Designing a small binder for a NUDIX hydrolase

A phenylalanine stands on a helix at one edge of this binding site, beside a stretch of strands that mixes greasy and acidic side chains. The target is a NUDIX hydrolase from Staphylococcus pseudintermedius, and the binder is a helical miniprotein of 66 residues.

Target sequence: MTEILNIYFKNKQYKGTMNRADVHKYSEWHETFQCIFTTKEYILLQERSALLSDYPGLLDVTVGGHIQSDENISDGTREIKEEMGLNIDFNRLEFLCTIPESINDKFIDNEFINIYTLELEDTELNNIRFNDGEVTELYKIKKTDFFLFSTNSIDN

Starting binder: MKTLRERFEELLEKYAEETEDEAERRRFRTQFAGYIVVFGKEEAREFLREPFEKLGREELFDFFFQ

Predicted starting complex, target first:
């Protein structure tokens, strides 16, 4: 693997570059890109494969991947093209949040997960092609399903 | 039956404890991001503050909504 990643200090200051294998080996903080596709009425989520049997209905963001050293976060649209076959200008994406995740398993995986959303036009939705990637199926969830749930929560 | 907010609080707790269960981590990210997509960032900020405060993790809340 020749993928080179930008690495960061925990406070998100740039630290340098490192190949992906060493990033995981040395537990360096790095950036990942995730995007959730929406339409007017729906959120599109991928279903994890058979591993989802323990959590029926577990859904994940539509597209995701690592940000390479010669890319910035706006070039995360490369993942959209590679996985879904869509050519999307980065100004179509709306930033949602960055979630830092530190996972201590057999090694420490330290990720700043940058999550974007993209509202698709009907023609773009029809043009989705699942290219060589892990995503083979998308599920539609009505936005109003979340809305009804939230509005019954506690006051402010 | 648990509300979605109660489930979010459980997911947030596991996230803050750095659970090794990948499914739980993905549920947290998906639910948190979905909340923002559906209601918008400002409304989500208003509704989600309390769960972080209950957990004593306001610094995460500030980071997420920066």
């Amino acid at each position: 693997m020749t993928e080179i990643l930008n690495i960061y200090f925990k406070n998100k200051q740039y630290k340098g570059t490192m190949n992906r294998a060493d990033v995981h080996k040395y537990s360096e903080w790095h950036e990942t890109f995730q995007c959730i596709f929406t339409t007017k009425e729906y959120i599109l989520l991928q279903e994890r494969s058979a591993l989802l049997s323990d959590y029926p209905g577990l859904l994940d963001v539509t597209v995701g991947g690592h940000i390479q050293s010669d890319e910035n976060i706006s070039d995360g649209t490369r993942e959209i093209k590679e996985e879904m076959g869509l050519n999307i200008d980065f100004n179509r994406l709306e930033f949602l949040c960055t979630i830092p995740e530190s996972i201590n398993d057999k090694f420490i995986d330290n990720e700043f997960i940058n999550i974007y959303t993209l509202e698709l036009e009907d023609t773009e939705l029809n043009n989705i092609r699942f290219n060589d990637g892990e995503v083979t199926e998308l599920y539609k969830i009505k936005k109003t399903d979340f809305f009804l749930f939230s509005t019954n929560s506690i006051d402010n | 039956m648990k509300t979605l907010r109660e489930r979010f609080e459980e997911l947030l707790e596991k996230y803050a404890e750095e659970t090794e269960d990948e499914a739980e981590r993905r549920r947290f990210r998906t639910q948190f991001a979905g909340y923002i997509v559906v209601f918008g960032k400002e409304e989500a900020r208003e509704f989600l503050r309390e769960p972080f405060e209950k957990l004593g993790r306001e610094e995460l809340f500030d980071f997420f909504f920066q």

All structures here are computed, and every verdict on binding comes from a prediction of the interface, not from a measurement. Each design makes substitutions in the current lead, initially the starting binder, and is compared with it.

1. Problem: What happens with Y15L in the binder's first helix and F47M in its third? Solution: The pair is computed to be strongly unfavorable, and no reliable pose emerges. Binder Tyr15 had rested on target Ile99 and hydrogen-bonded to the backbone of Pro100, a bond leucine's side chain cannot make. Binder Phe47 had no lasting target contact, but may support the fold.

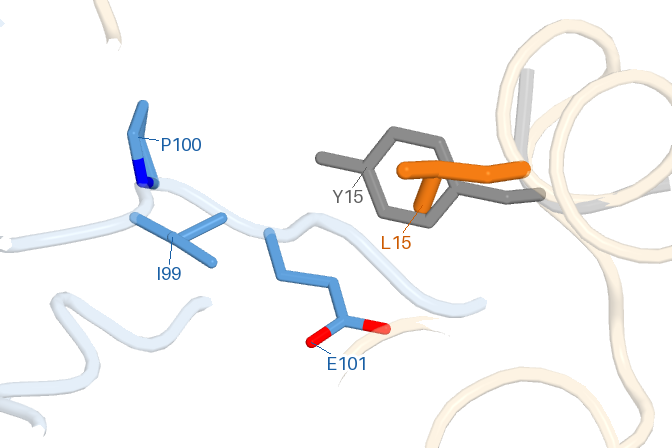
Y15L beside target Ile99, Pro100 and Glu101, with the old side chain gray, the new one orange and target residues blue. Each close-up shows one of several predicted models, with close polar atoms joined by dashes; the text follows the consensus of the predictions, so the two can differ.

2. Problem: How does L4I in the first helix fare with E20S in the following loop? Solution: The calculation disfavors them. Binder Ile4 gains packing on target Phe147 and Ile154, while Ser20 gives up a glancing contact with target Asn104. These contacts do not explain the decline.

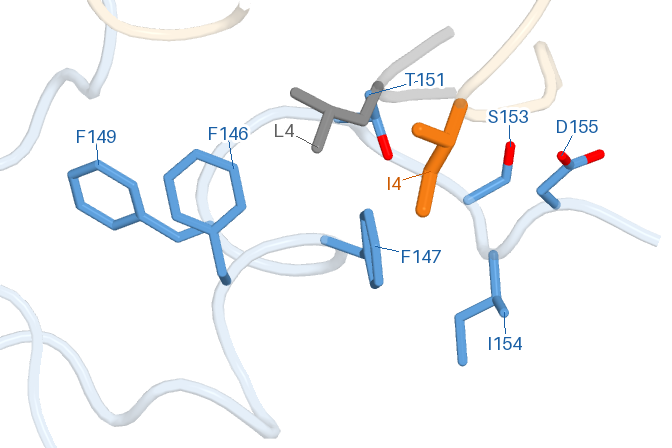
L4I near target Phe146, Phe147 and Ile154.

3. Problem: What if L4I comes with D21V in the loop and E50F in the third helix? Solution: This design is strongly disfavored by the calculation, which cannot place it with confidence. Of the three original binder residues, only Asp21 held a steady contact, a hydrogen bond to target Tyr55. Valine cannot replace it, though any of the substitutions could be responsible.

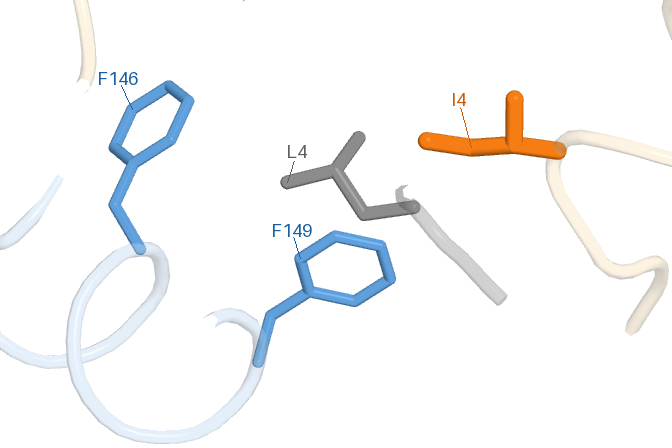
L4I near target Phe146 and Phe149, with the variant laid onto the earlier design's pose.

4. Problem: What follows from T19E in the loop, V38I in the second helix and F64M in the fourth? Solution: The combination is computed to be favorable and becomes the current lead. Binder Ile38 keeps valine's contacts with target Lys143, Phe146 and Phe147 and also reaches Ile43. Binder Met64 retains target Ile99 but leaves Pro100, and position 19 makes no steady contact either way. Fuller hydrophobic packing at 38 is a plausible cause, although it is not isolated.

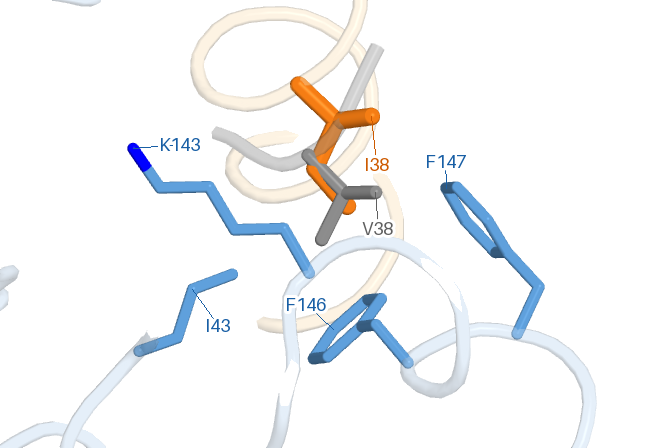
V38I among target Ile43, Lys143, Phe146 and Phe147.

5. Problem: How does the loop respond to E20P alone? Solution: The calculation favors it, and Pro20 joins the current lead. The binder loses Glu20's contact with target Asn104, but its Phe28 regains target Ile99 and its Arg29 adds a salt bridge to target Asp60. Proline has no steady contact of its own, so it may act by stiffening the loop ahead of the second helix.

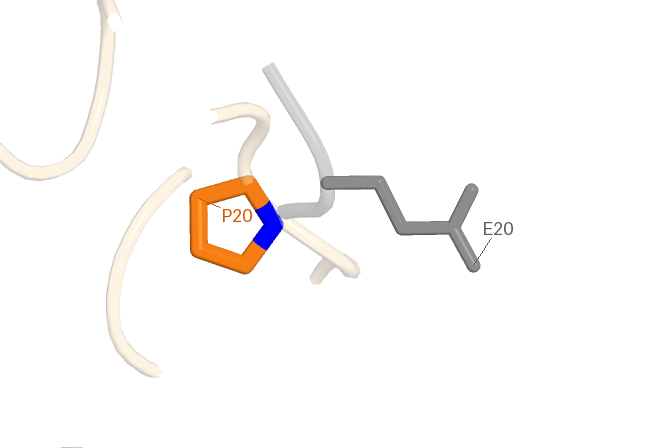
E20P with the old binder laid onto the new pose and no target residue close enough to draw.

6. Problem: What comes of E22D in the second helix with L60P in the fourth? Solution: Together they are computed to be highly unfavorable. Binder position 22 trades one marginal contact for others, while position 60 loses its packing on target Pro100. The pose shifts, and binder Tyr15 lets go of target Ile99 and Pro100. Proline tends to disrupt helices, making L60P the likelier cause.

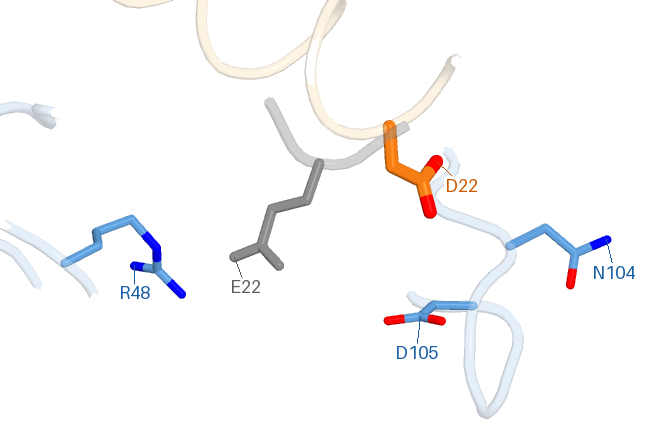
E22D near target Arg48, Asn104 and Asp105.

7. Problem: What does R25A do in the second helix? Solution: It is computed to be roughly neutral, and the current lead stays. Binder Arg25 had a salt bridge with target Glu101, which alanine loses while still touching Glu101 and Ile103. The bridge appears dispensable, perhaps because binder Arg29 also pairs with Glu101.

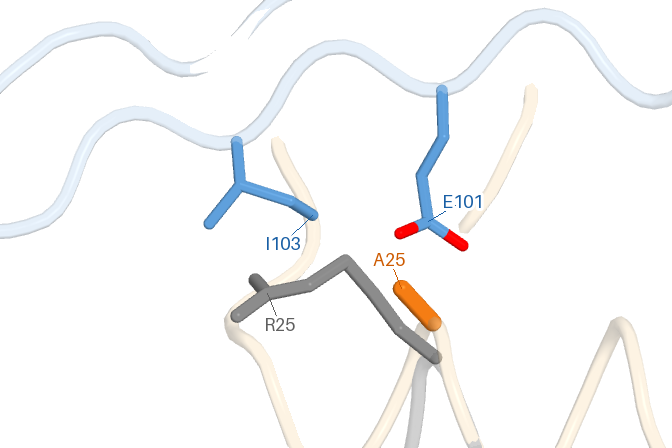
R25A beside target Glu101 and Ile103.

8. Problem: How do R29F and F39V, both in the second helix, compare with the current lead? Solution: The calculation disfavors them heavily. Binder Phe29 keeps arginine's packing on target Ile99 and Ile113 and adds Gln34, Val61 and Ile115, but forfeits the salt bridges to Asp60 and Glu101. Binder Val39 no longer reaches target Phe147, and the pose moves. The extra packing apparently cannot make up for these combined losses.

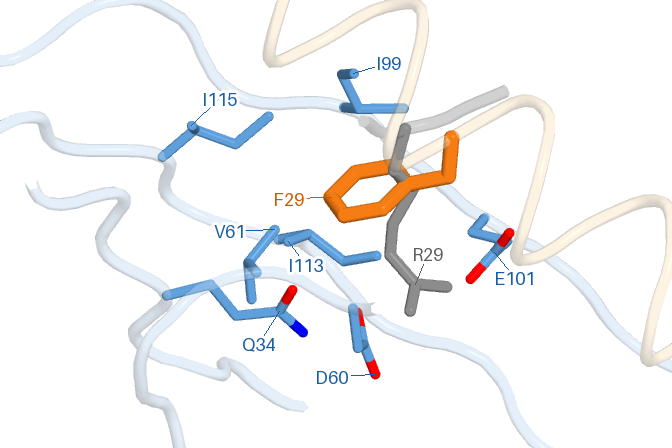
R29F among target Asp60, Ile99, Glu101 and Ile113.

9. Problem: What is the effect of Q31D in the same helix? Solution: The calculation finds little difference, so the substitution is not kept. Binder Gln31 had hydrogen-bonded to target Ser150, whereas the shorter aspartate only grazes Phe146 and Phe147. That hydrogen bond seems to contribute little.

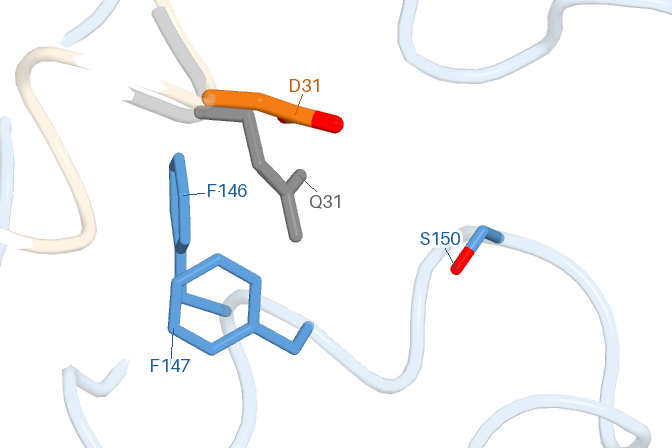
Q31D near target Phe146, Phe147 and Ser150.

10. Problem: What does Y15L do by itself? Solution: It is computed to be unfavorable. Binder Tyr15 lay against target Ile99 and Glu101 and hydrogen-bonded to the Pro100 backbone, while leucine holds none of these contacts. The position seems to need tyrosine's reach, its hydroxyl or both.

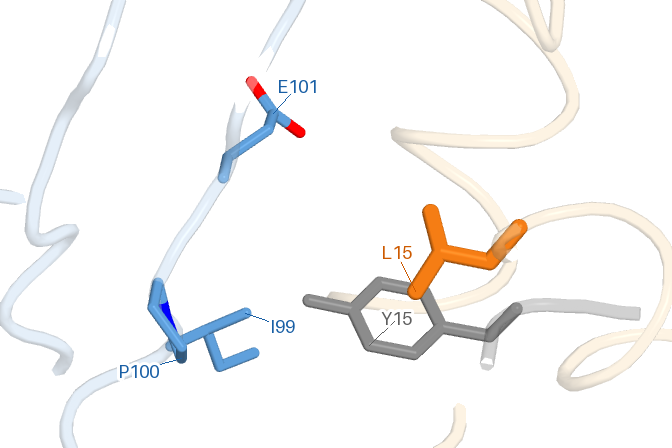
Y15L beside target Ile99, Pro100 and Glu101.

11. Problem: How do Q31V, K41M and F63Y fare, spread over three helices? Solution: The set is disfavored by the calculation. Binder Val31 loses the hydrogen bond to target Ser150, and Met41 replaces lysine's bond to the target Leu96 backbone with simple packing. Binder Tyr63 sits on target Thr98, Pro100 and Phe112 as phenylalanine did. Since design 9 tolerates losing the Ser150 bond, the cost may lie elsewhere, perhaps at 41.

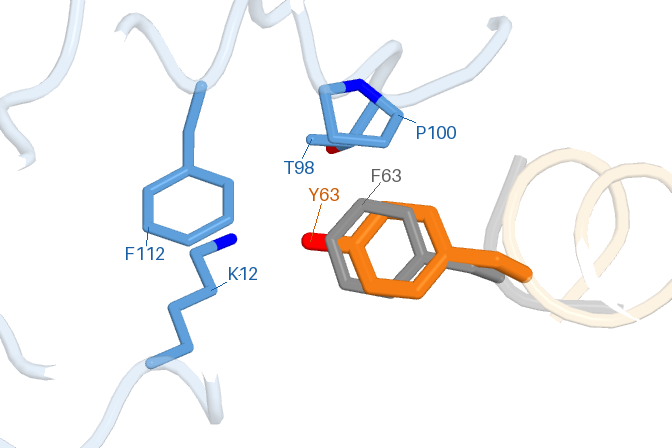
F63Y beside target Thr98, Pro100 and Phe112.

12. Problem: What results from R29A, F63Y and, at the binder's tip, Q66D? Solution: The design is computed to be very unfavorable and has no dependable pose. Alanine removes the charge that paired binder Arg29 with target Asp60 and Glu101, along with the long chain that lay on Ile99 and Ile113. That is a likely cause, but binder Gln66 had also hydrogen-bonded to target Thr98, and Tyr63 may contribute.

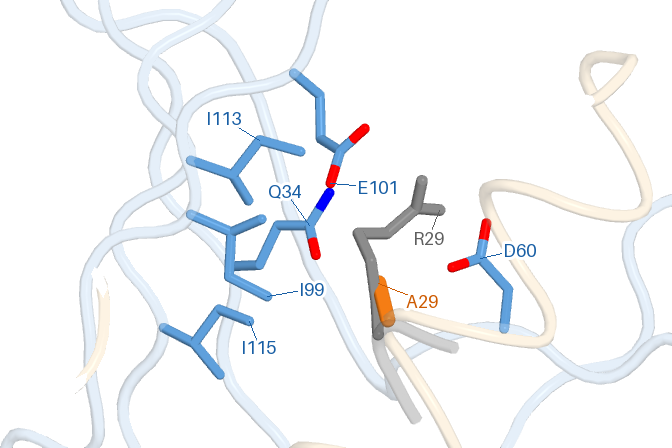
R29A among target Asp60, Ile99, Glu101 and Ile113.

13. Problem: What about L11V in the first helix with Y35L in the second? Solution: The calculation disfavors the pair. Binder Leu35 meets target Phe147 just as tyrosine did, and Val11 brushes target Thr151, where leucine had no steady contact. Elsewhere, binder Tyr15 loses target Glu101 and binder Thr30 loses target Phe146. The binder's own packing may be disturbed, but the contacts give no clear reason.

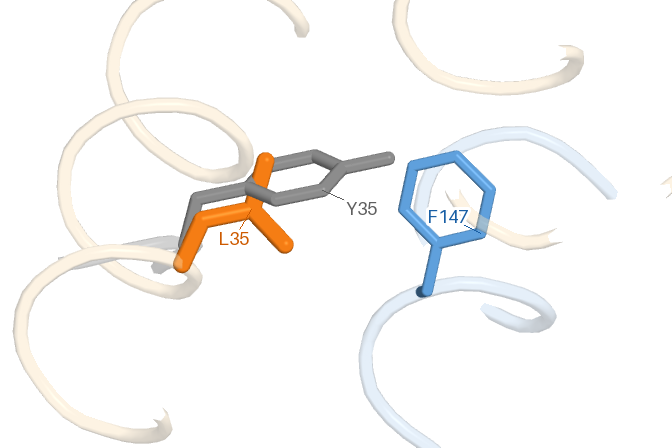
Y35L beside target Phe147.

14. Problem: How does Y35V perform alone? Solution: It is computed to be about neutral, leaving the current lead in place. Binder Val35 still contacts target Phe147, so an aromatic ring seems unnecessary here. This casts some suspicion on L11V in design 13, although leucine and valine need not behave alike at 35.

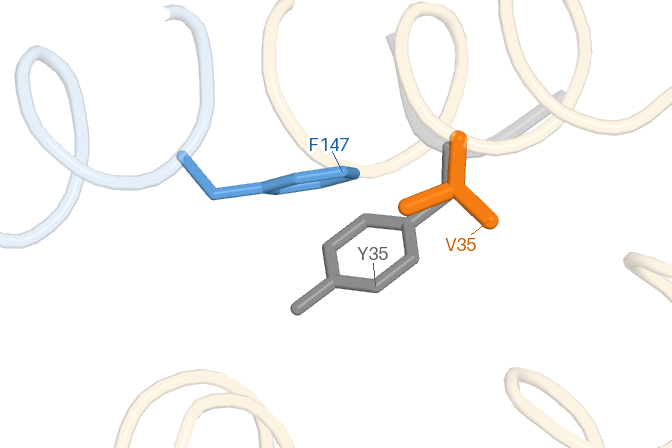
Y35V beside target Phe147.

15. Problem: What changes with R25S? Solution: The calculation neither favors nor disfavors it, and Arg25 remains. Binder Ser25 replaces the salt bridge to target Glu101 with a hydrogen bond and loses contact with Ile103. As with alanine, a small uncharged side chain appears sufficient.

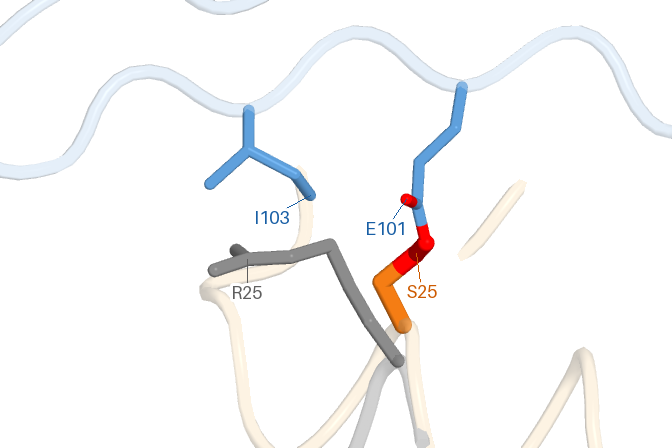
R25S near target Glu101 and Ile103.

16. Problem: How do R27H and R29Q in the second helix combine with K41R in the third? Solution: They are strongly disfavored by the calculation. Binder Gln29 keeps only target Ile113, losing both salt bridges. Binder position 27 moves from target Tyr55 to Leu58, Arg41 bonds to the backbone of target Phe95 as well as Leu96, and binder Tyr15 loses its Pro100 bond. All three designs lacking Arg29 fall far behind, suggesting that its charge matters, though each carries other substitutions.

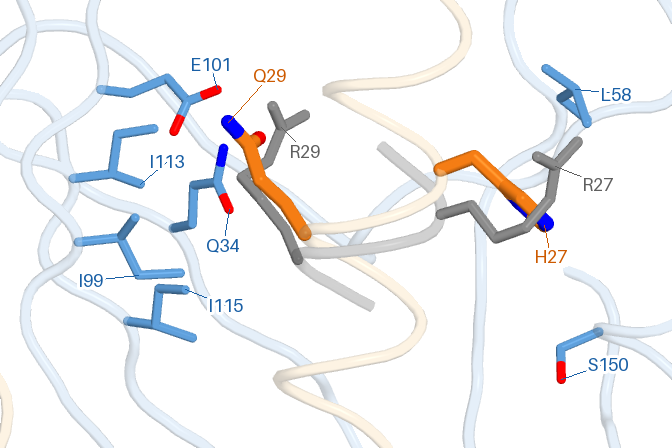
R29Q and R27H near target Leu58, Ile99, Glu101 and Ile113.

17. Problem: What do T30I and V37I do in the second helix? Solution: The calculation favors the pair, which enters the current lead. Binder Ile30 keeps target Leu45 and Phe146 and adds Asp60. Binder Ile37 keeps target Ile43 and Leu96 and extends to target Ile36, Thr38 and Thr117. Both probably fill this largely hydrophobic surface more completely, but their shares cannot be separated.

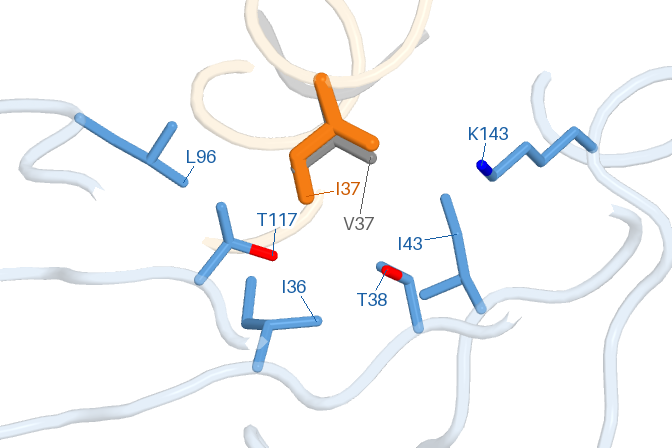
V37I among target Ile36, Thr38, Ile43, Leu96 and Thr117.

18. Problem: What happens when R25A accompanies I36L in the second helix and L55V in the third? Solution: This combination is computed to be unfavorable. Binder Ala25 again loses the salt bridge to target Glu101, Leu36 adds target Cys97 to its contact with Leu96, and position 55 has no steady contact before or after. R25A was neutral in an earlier lead, so the other two substitutions are more suspect, though the contacts do not show why.

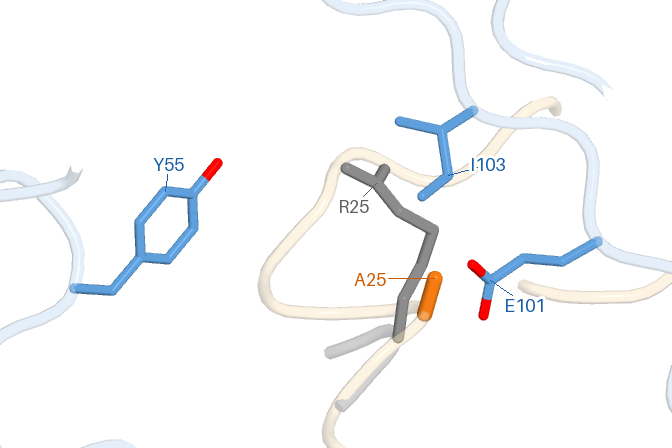
R25A near target Tyr55, Glu101 and Ile103.

The best binder overall is design 17, which carries T19E, E20P, T30I, V37I, V38I and F64M. The calculation strongly favors it over the start and models its interface with confidence.

Final binder: MKTLRERFEELLEKYAEEEPDEAERRRFRIQFAGYIIIFGKEEAREFLREPFEKLGREELFDFMFQ

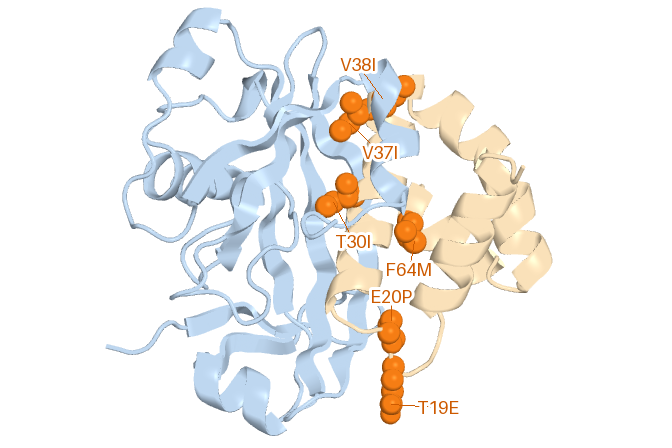
The final complex, with the target pale blue, the binder pale orange and side chains that differ from the start as orange spheres.

For this target, the predictions favor a second helix that combines hydrophobic packing with a well-placed positive charge. Isoleucines at binder positions 30, 37 and 38 cover the surface formed by target Ile43, Leu45, Leu96, Phe146 and Phe147, while binder Arg29 lies over target Ile99 and Ile113 and pairs with Glu101. They also favor binder Tyr15, bonded to the target Pro100 backbone, and proline at loop position 20. Binder positions 25, 31 and 35 each tolerate a smaller side chain.

The clearest thing to avoid is leucine at binder position 15. On evidence from combined substitutions, the predictions also argue against replacing Arg29, shrinking Phe39 or putting proline at helical position 60. Additional contacts alone do not ensure better predicted binding, especially when they come at the expense of salt bridges near the target's Asp60 and Glu101.